Binder mutations at the helical face of bacteriohemerythrin

The target is bacteriohemerythrin from Motiliproteus, a member of a family of iron-containing, oxygen-binding helical proteins. The chain shown may be one domain of it.

Target sequence: MSRYLWRDEYAMGDAEVDAQHRKLFALLDQLYEAVCVGEGQDAVGGVLEELLAYTREHFHQEEVVMREIQYPGLEQHQREHEKLMAEVRHQLETFRRGERIVSIELLEFMNNWLGNHILKSDRLVSDFISGRG

The binder is an antibody Fv, a VH paired with a VL, numbered sequentially along each chain.

Starting design: VH: EVQLQQSGAELVKPGSSVKISCKTSGDSLRNYGFNWVKQSHGKSLEWIGNIVPVFDMIRYNQKFKGKATLTVDKSSSTAYIQLNSLTSEDSAVYYCARHELPGSPKQSKLRLYWGQGTTLTVSS VL: DIVMTQSPASLSASVGDTVTITCRASEFISYYLTWYQQKQGGSPQLLVYAASKLADAVPSRFSGSGSGTQFSLKINRLQPEDFGTYYCQHRSYKSGAFGGGTKLEIK

Modelled complex:
Amino acid sequence: MSRYLWRDEYAMGDAEVDAQHRKLFALLDQLYEAVCVGEGQDAVGGVLEELLAYTREHFHQEEVVMREIQYPGLEQHQREHEKLMAEVRHQLETFRRGERIVSIELLEFMNNWLGNHILKSDRLVSDFISGRG
Amino acid sequence: EVQLQQSGAELVKPGSSVKISCKTSGDSLRNYGFNWVKQSHGKSLEWIGNIVPVFDMIRYNQKFKGKATLTVDKSSSTAYIQLNSLTSEDSAVYYCARHELPGSPKQSKLRLYWGQGTTLTVSS
Amino acid sequence: DIVMTQSPASLSASVGDTVTITCRASEFISYYLTWYQQKQGGSPQLLVYAASKLADAVPSRFSGSGSGTQFSLKINRLQPEDFGTYYCQHRSYKSGAFGGGTKLEIK
């Protein structure tokens, strides 16, 4: 049973964007699964690295779109992306040093961050595109 | 050293319920998952279900849904299985097995320990 | 539901022999396969996890192999203390299915 699920309210109406958001939640759920089994400690690190890499790529693509449409909130949106990436990188570094287990707090943080970012910051971009016309 | 202490043998009547405990020494339950396993006399091991307290995750083998209820008590570092509506077919040894949730790449080995088992006899 | 099929059900061998026990999964399970030894009167004990990794204090004469749906446990230079029953298990947060077991008797 999956714990971290795509929700219909996250849909932005763009097929590629929605697919990327679905993939982010799928990777988060994979991380949850690896943690629960307890056999895949190497796999936990690997899934976390894959999540980081995919998140970076996704944010880059969003920012390219925002530049192309001259979205006035680009700088603020980029700061949100940079904040998450720094936190995920920090968690990966502490995991690699053996200082921290992957915890429910991290998983809940990431799930809440992704949902809020989609519903608020990404929605504003979608609204701008629609209003523009 | 990790020690899982299960509660003692039970002799009970059909139709009753029983609750078997599995107490672990040491750390908070947040770092562990627990599996429960049934072994009837002369038979293979049957997986009943698992519980991962930190995630509030409980999964049951379909065969044991309605028969077994898995819980934990964080204050006493104890996992429990409750078996309801007992019949002679529930007579078995019941094991708990505790595994550590992953911490880091340096701690890549699986640390999995079994309790000593609890014999349940359901007799009229 | 994932079904684990273990063979043989029983096996007799002499001290010094090499034996192989197999376990097949009804669907792809990658490397998530665990082996246990249960001596008479005791609890199961972890031997091998992630298909091929030895647990602590397990002698190197034990080895696990396989991936996907087919897995093996090999015991080289069989010793008297290896008598008992061996089980495979697929472990995931969704499933903990066991094989039927292999009873190893020393001639």

In the starting model, VH covers a mostly greasy helical surface. Phe55 in CDR-H2 sits among target Tyr32, Val35, Cys36, Ile104 and Leu107, while Leu101 and Pro102 in CDR-H3 cover Val35 nearby. Charges frame this patch: VH Arg30 pairs with target Glu105, VL Lys53 with Asp42, and VL Arg91 with Glu39. Structures and verdicts alike are computed, not measured: a model judges whether each mutation helps, harms or leaves binding alone. Each trial is compared with the template, the best design so far.

Trial 1. Q: Do V52I and G103Y in VH, with R91W in VL, damage the interface between this binder and the target? A: Yes, binding is predicted to suffer, so the template stays. In the template, VH Val52 (CDR-H2) touches target Cys36, VH Gly103 (CDR-H3) only grazes the 100-102 loop and Phe95, and VL Arg91 (CDR-L3) pairs with Glu39 and hydrogen-bonds to the backbone of Val37. The new side chains can't be placed reliably. Tryptophan has no charge to offer Glu39, which may contribute, but the three changes can't be separated.

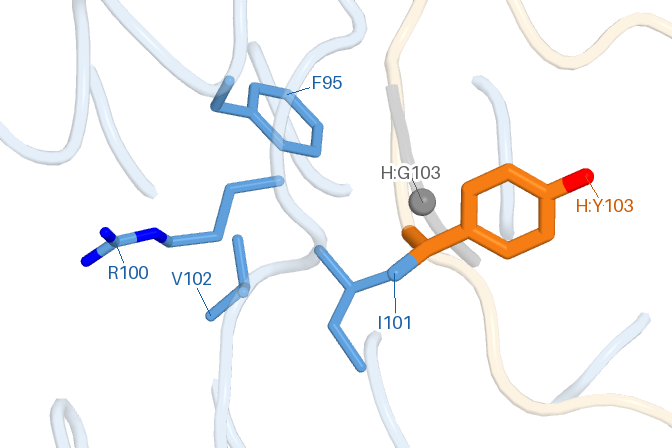
Close-up of VH G103Y, with the old side chain gray, the new one orange, and target residues Phe95, Arg100, Ile101 and Val102 blue. The close-ups each come from a single predicted structure, whose polar contacts are dashed; only those that persist from model to model count as bonds in the text.

Trial 2. Q: Would F55D in VH plus Y93E in VL strengthen how the binder grips the target? A: No, the grip is predicted to weaken, and the template is kept. VH Phe55 fills the greasy patch around Tyr32, Val35 and Cys36, and its backbone hydrogen-bonds to target Arg3. VL Tyr93 (CDR-L3) lies against Glu33 and hydrogen-bonds to it. The model gives neither replacement a dependable position. A likely reason is that both introduce negative charge, one into a hydrophobic patch and one beside an acidic residue.

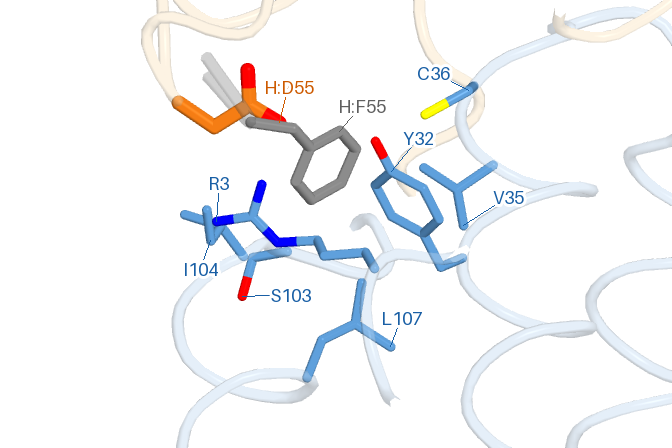
Close-up of VH F55D laid onto the earlier design's pose, with target residues Arg3, Tyr32, Val35, Cys36, Ser103, Ile104 and Leu107.

Trial 3. Q: Would you keep the variant with L101M in VH and Y93H in VL, or drop it? A: Either way; predicted binding hardly shifts, and the template stands. VH Leu101 (CDR-H3) rests on target Val35 and Cys36, whereas Met101 keeps only Val35. VL His93 still lies against Glu33 but loses tyrosine's hydrogen bond. Both replacements preserve some contact, which may be why the pair is tolerated.

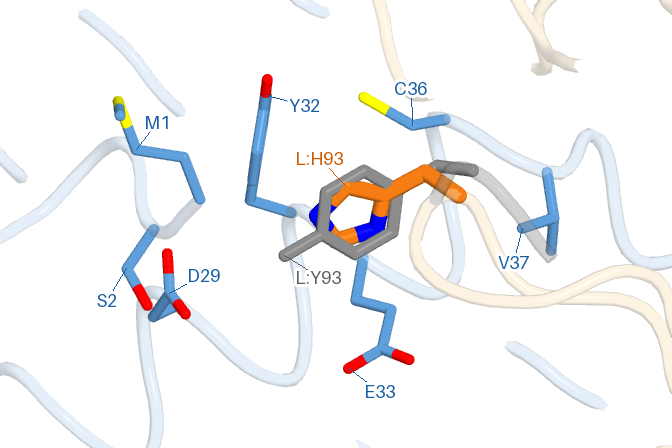
Close-up of VL Y93H, with target residues Met1, Ser2, Asp29, Tyr32, Glu33, Cys36 and Val37.

Trial 4. Q: Tighter or looser binding after Y32L and K53T, both in VL? A: Looser, by prediction, so neither is carried forward. Tyr32 (CDR-L1) makes only slight contact with target Glu39, while Lys53 (CDR-L2) forms a salt bridge with Asp42. Where the new side chains settle is unclear. Threonine is uncharged and can't replace that salt bridge, a plausible part of the loss, though the leucine's share is unknown.

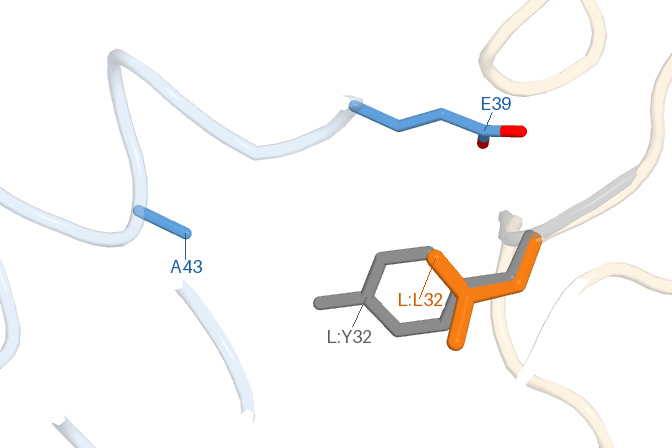
Close-up of VL Y32L laid onto the earlier design's pose, with target residues Glu39 and Ala43.

Trial 5. Q: Can you tell me whether S104W in VH damages the interface? A: Yes, binding is expected to suffer, and the template remains. Ser104, in CDR-H3, just grazes target Gln41, Phe95 and Gly98. The mutation stands alone, so the verdict belongs to it, although the tryptophan has no trustworthy placement. Its bulk is probably hard to fit where a small serine sat close to the target.

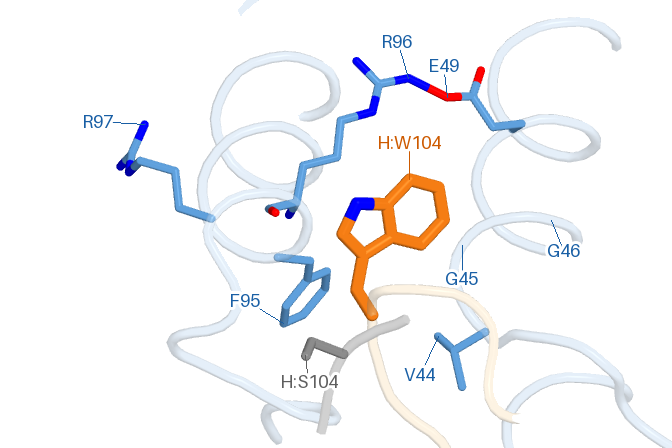
Close-up of VH S104W, with target residues Val44, Gly45, Gly46, Glu49, Phe95, Arg96 and Arg97.

Trial 6. Q: Would Y32R in VL strengthen how the binder grips the target? A: Yes, predicted binding improves, and Arg32 joins the template. The old tyrosine did little more than brush Glu39. The arginine forms salt bridges with target Glu33 and Glu39 and hydrogen-bonds to the backbone of Gln30. Neighboring VL Tyr31 also gains contact with Glu39, while VH Val52 loses Cys36. A positive charge between two acidic residues is the likely benefit.

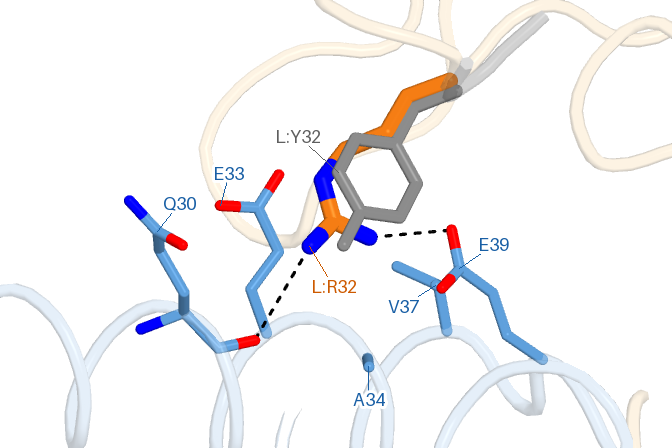
Close-up of VL Y32R, the old binder laid onto the new pose, with target residues Gln30, Glu33, Ala34, Val37 and Glu39.

Trial 7. Q: Would you keep or drop the variant with R30K and F55L in VH and R91G in VL? A: Drop it; binding is predicted to be far worse. The template has Arg30 (CDR-H1) paired with target Glu105, Phe55 in its greasy patch, and VL Arg91 on Val37, hydrogen-bonded to that residue's backbone. No new contacts can be read with confidence. Glycine has no side chain with which to replace arginine's contacts, but the blame can't be divided among the three.

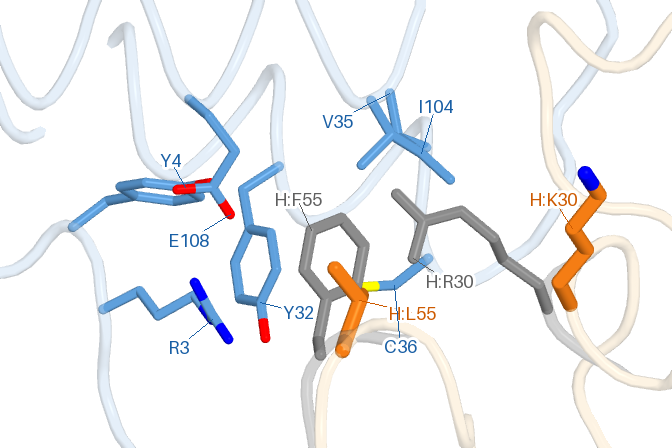
Close-up of VH F55L and R30K laid onto the earlier design's pose, with target residues Arg3, Tyr4, Tyr32, Val35, Cys36, Ile104 and Glu108.

Trial 8. Q: Tighter or looser binding after L101Y and Q107Y, both in VH? A: Much looser, the model predicts, and the template is unchanged. Both positions lie in CDR-H3: Leu101 rests on target Cys36, and the Gln107 side chain hydrogen-bonds to the backbone of Gly38. Neither tyrosine is modelled with confidence. Two larger aromatic rings may crowd the loop, but which one matters more is unknown.

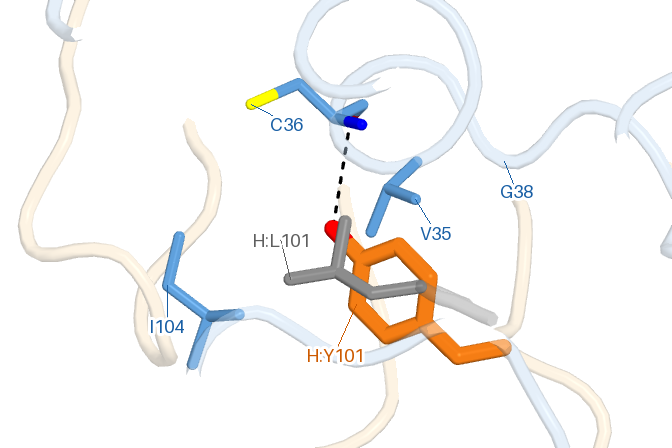
Close-up of VH L101Y, with target residues Val35, Cys36, Gly38 and Ile104.

Trial 9. Q: Does E100P in VH damage the interface? A: Yes, binding likely suffers, so Glu100 stays in the template. This CDR-H3 residue merely grazes target Gly38 before and after, yet the whole pose shifts. VH His99 loses its hydrogen bond to the backbone of Cys36, and VH Leu110 loses Gly38. In exchange, VH Arg59 gains a salt bridge with Glu33. Proline's stiff backbone may reshape the loop, an indirect effect.

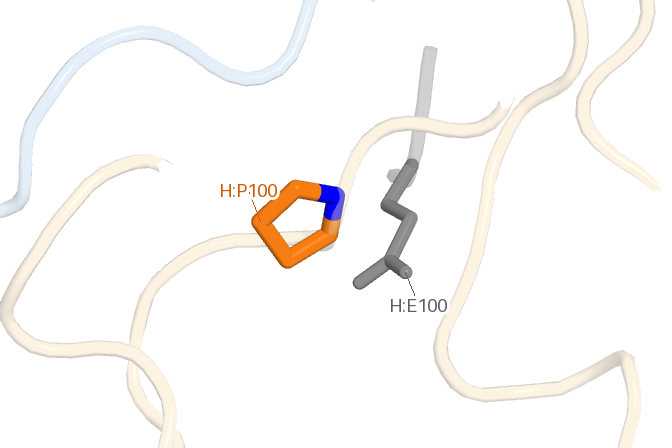
Close-up of VH E100P, with no target residue close enough to be drawn.

Trial 10. Q: Would R30K and V52D in VH, with Y49G in VL, strengthen the grip? A: No, they are predicted to weaken it badly, and none is kept. Arg30 holds target Glu105, Val52 sits lightly near Cys36, and VL Tyr49, a framework residue, lightly meets Asp42. The replacements have no clear modelled positions. Aspartate puts a charge where a small greasy side chain sat, a probable handicap, but the trial can't isolate it.

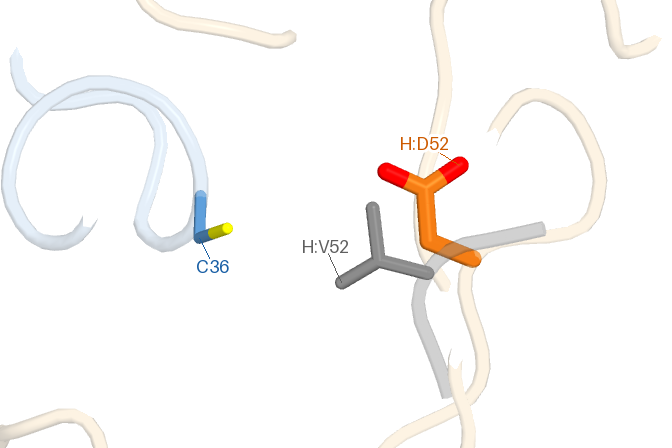
Close-up of VH V52D laid onto the earlier design's pose, with target residue Cys36.

Trial 11. Q: Would you keep the S95R variant of VL or drop it? A: Either way; binding is predicted to stay about the same, and the template keeps Ser95. Neither the serine nor the arginine, in CDR-L3, holds steady contact with the target. Elsewhere, VL Arg32 loses its hydrogen bond to the backbone of Gln30, and VL Ser92 loses Glu33. An added charge probably counts for little when it meets no partner.

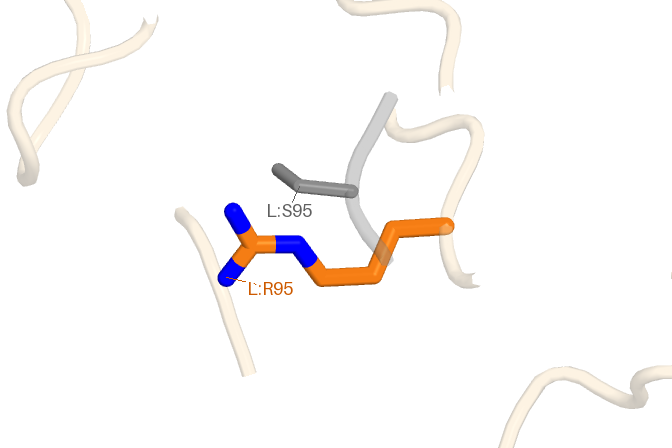
Close-up of VL S95R, with no target residue close enough to be drawn.

Trial 12. Q: Tighter or looser binding after F55Y in VH and R32N in VL? A: Far looser, according to the prediction, so both template residues remain. Phe55 is buried against target Tyr32, Val35, Cys36, Ile104 and Leu107, and Arg32 bridges Glu33 and Glu39. The new contacts are unresolved. Asparagine carries no charge to pair with those acids, which likely hurts; how much the extra hydroxyl of Tyr55 adds is uncertain.

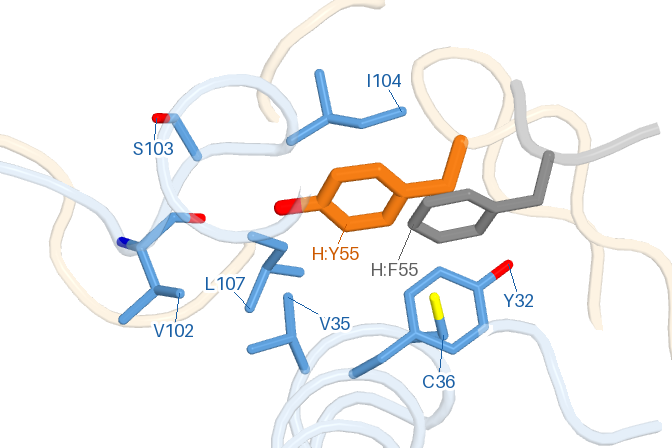
Close-up of VH F55Y, with target residues Tyr32, Val35, Cys36, Val102, Ser103, Ile104 and Leu107.

Trial 13. Q: Is the interface damaged by G103I in VH? A: No, binding is expected to hold, though without a gain, so the template keeps Gly103. The isoleucine touches target Gln41, Ile101 and Ile104 only lightly. Around it, VH Pro105 gains Gly98 and VL Ser92 gains a hydrogen bond to Glu33, while VL Arg32 loses the one to the Gln30 backbone. These small exchanges may roughly cancel.

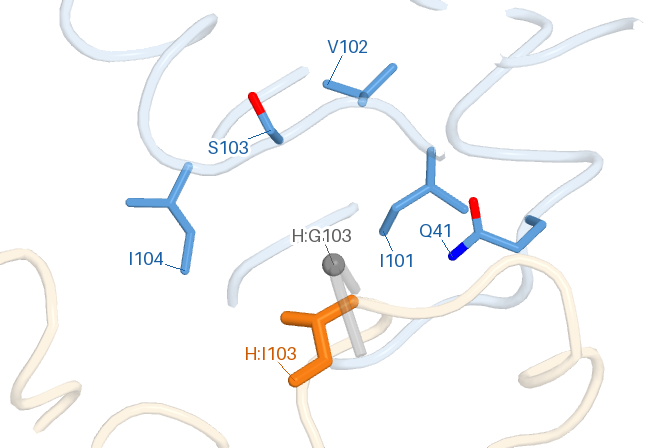
Close-up of VH G103I, with target residues Gln41, Ile101, Val102, Ser103 and Ile104.

Trial 14. Q: Would Q107S in VH and R32Y in VL strengthen how the binder grips the target? A: No, predicted binding gets worse, and the template stays. Ser107 loses the hydrogen bond to the backbone of Gly38 and only skims Gln41. Tyr32 rests on Glu39 but gives up the salt bridges to Glu33 and Glu39. Losing that charge fits the gain seen when Arg32 arrived alone; the serine's share is unclear.

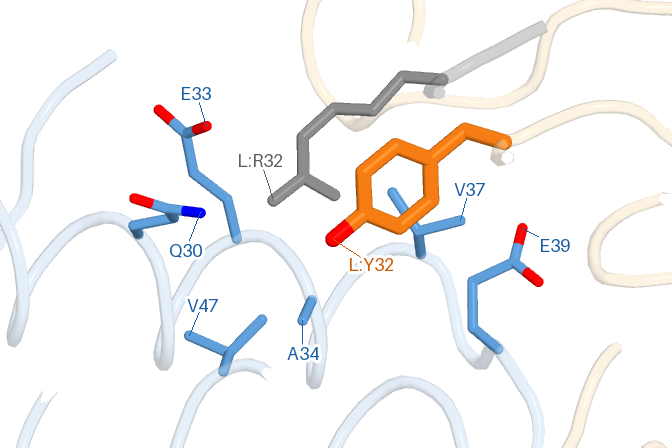
Close-up of VL R32Y, with target residues Gln30, Glu33, Ala34, Val37, Glu39 and Val47.

Trial 15. Q: Would you keep or drop the variant with H99Q in VH and Y93F in VL? A: Drop it; binding is predicted to fall sharply. The His99 side chain hydrogen-bonds to the backbone of target Cys36 and touches Val37. VL Tyr93 hydrogen-bonds to Asp29 and lies against Tyr32 and Glu33. Neither new side chain is confidently placed. Phenylalanine lacks the hydroxyl needed for a side-chain hydrogen bond, a possible factor, but the two effects remain entangled.

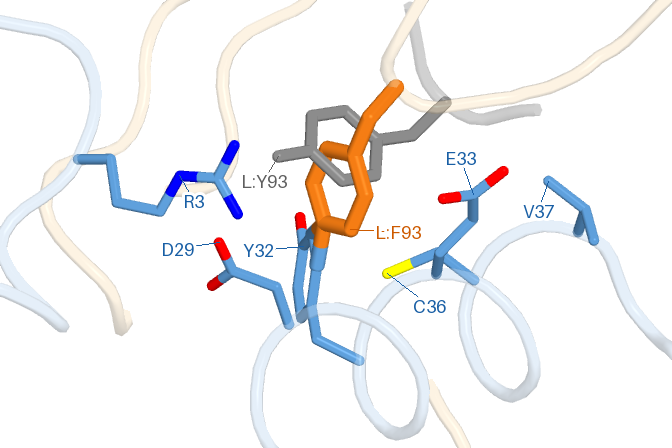
Close-up of VL Y93F, with target residues Arg3, Asp29, Tyr32, Glu33, Cys36 and Val37.

Trial 16. Q: Tighter or looser binding after R59W and P102A, both in VH? A: Tighter, by prediction, and both enter the template. In CDR-H2, Arg59 barely met target Met1, whereas Trp59 lies against Ser2 and Tyr4. In CDR-H3, Ala102 gives up Val44 but keeps Val35 and adds a backbone-to-backbone hydrogen bond with it. VL Tyr31 loses its contacts with Glu39. The broad aromatic surface of Trp59 may help, but the credit can't be split.

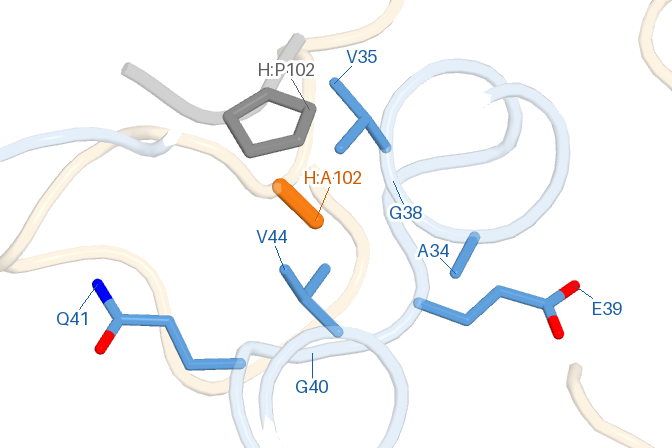
Close-up of VH P102A, with target residues Ala34, Val35, Gly38, Glu39, Gly40, Gln41 and Val44.

Trial 17. Q: Do G33A and E100P in VH, with Y31N in VL, damage the interface? A: No, they likely benefit binding, and all three are carried forward. Direct contacts are thin: Ala33 (CDR-H1) grazes target Cys36, Pro100 grazes Gly38, and Asn31 (CDR-L1) has no steady contact. Elsewhere, VH Leu101 gains Ile104 and the Ala102 backbone gains a hydrogen bond to Gln41, while VH Trp59 loses Tyr4. E100P alone fared worse on an earlier template, so context seems to matter. The contacts don't settle which change helps.

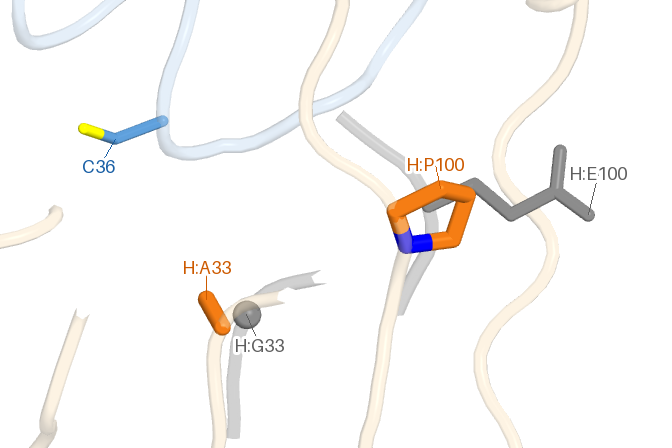
Close-up of VH E100P and G33A, with target residue Cys36.

The overall best is this last variant, predicted to bind far better than the starting design, with moderate confidence in its modelled interface. It carries G33A, R59W, E100P and P102A in VH, and Y31N and Y32R in VL.

Final design: VH: EVQLQQSGAELVKPGSSVKISCKTSGDSLRNYAFNWVKQSHGKSLEWIGNIVPVFDMIWYNQKFKGKATLTVDKSSSTAYIQLNSLTSEDSAVYYCARHPLAGSPKQSKLRLYWGQGTTLTVSS VL: DIVMTQSPASLSASVGDTVTITCRASEFISNRLTWYQQKQGGSPQLLVYAASKLADAVPSRFSGSGSGTQFSLKINRLQPEDFGTYYCQHRSYKSGAFGGGTKLEIK

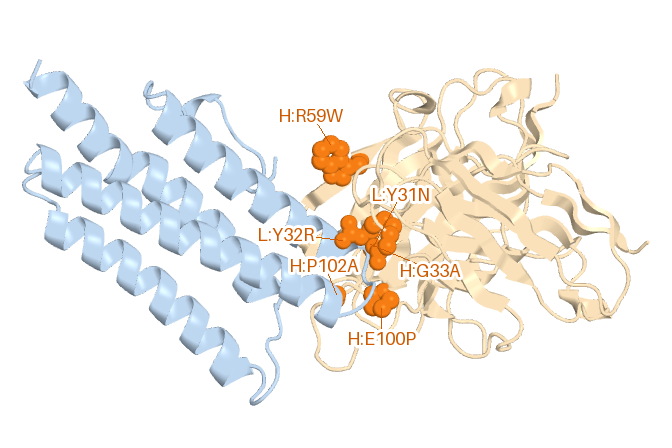
The whole final complex, with the target pale blue, the binder pale orange, and the side chains that differ from the start shown as orange spheres.

What does this target want from a binder? The predictions favor a greasy center with a positively charged rim. At the center, VH Phe55 meets target Tyr32, Cys36, Ile104 and Leu107; aspartate, leucine and tyrosine there all appeared in losing variants, though always with other changes. VH Val52 and Leu101 also favor modest hydrophobic side chains: methionine at 101 was tolerated, while tyrosine there fell in a pair.

At the rim, the clearest lesson is VL Arg32, which won alone by reaching Glu33 and Glu39. VH Arg30 facing Glu105, VL Arg91 near Glu39 and VL Lys53 facing Asp42 look worth keeping, although their replacements were never tested alone. Polar side chains also seem useful at VH His99 and VL Tyr93, where histidine at 93 was tolerated in a pair.

The predictions advise against tryptophan at VH Ser104, and they suggest caution about acidic residues facing the target's own acids or its greasy patch. Changes at VH Gly103 and VL Ser95 offer little by themselves, and VH E100P is best judged in the context of its surrounding loop.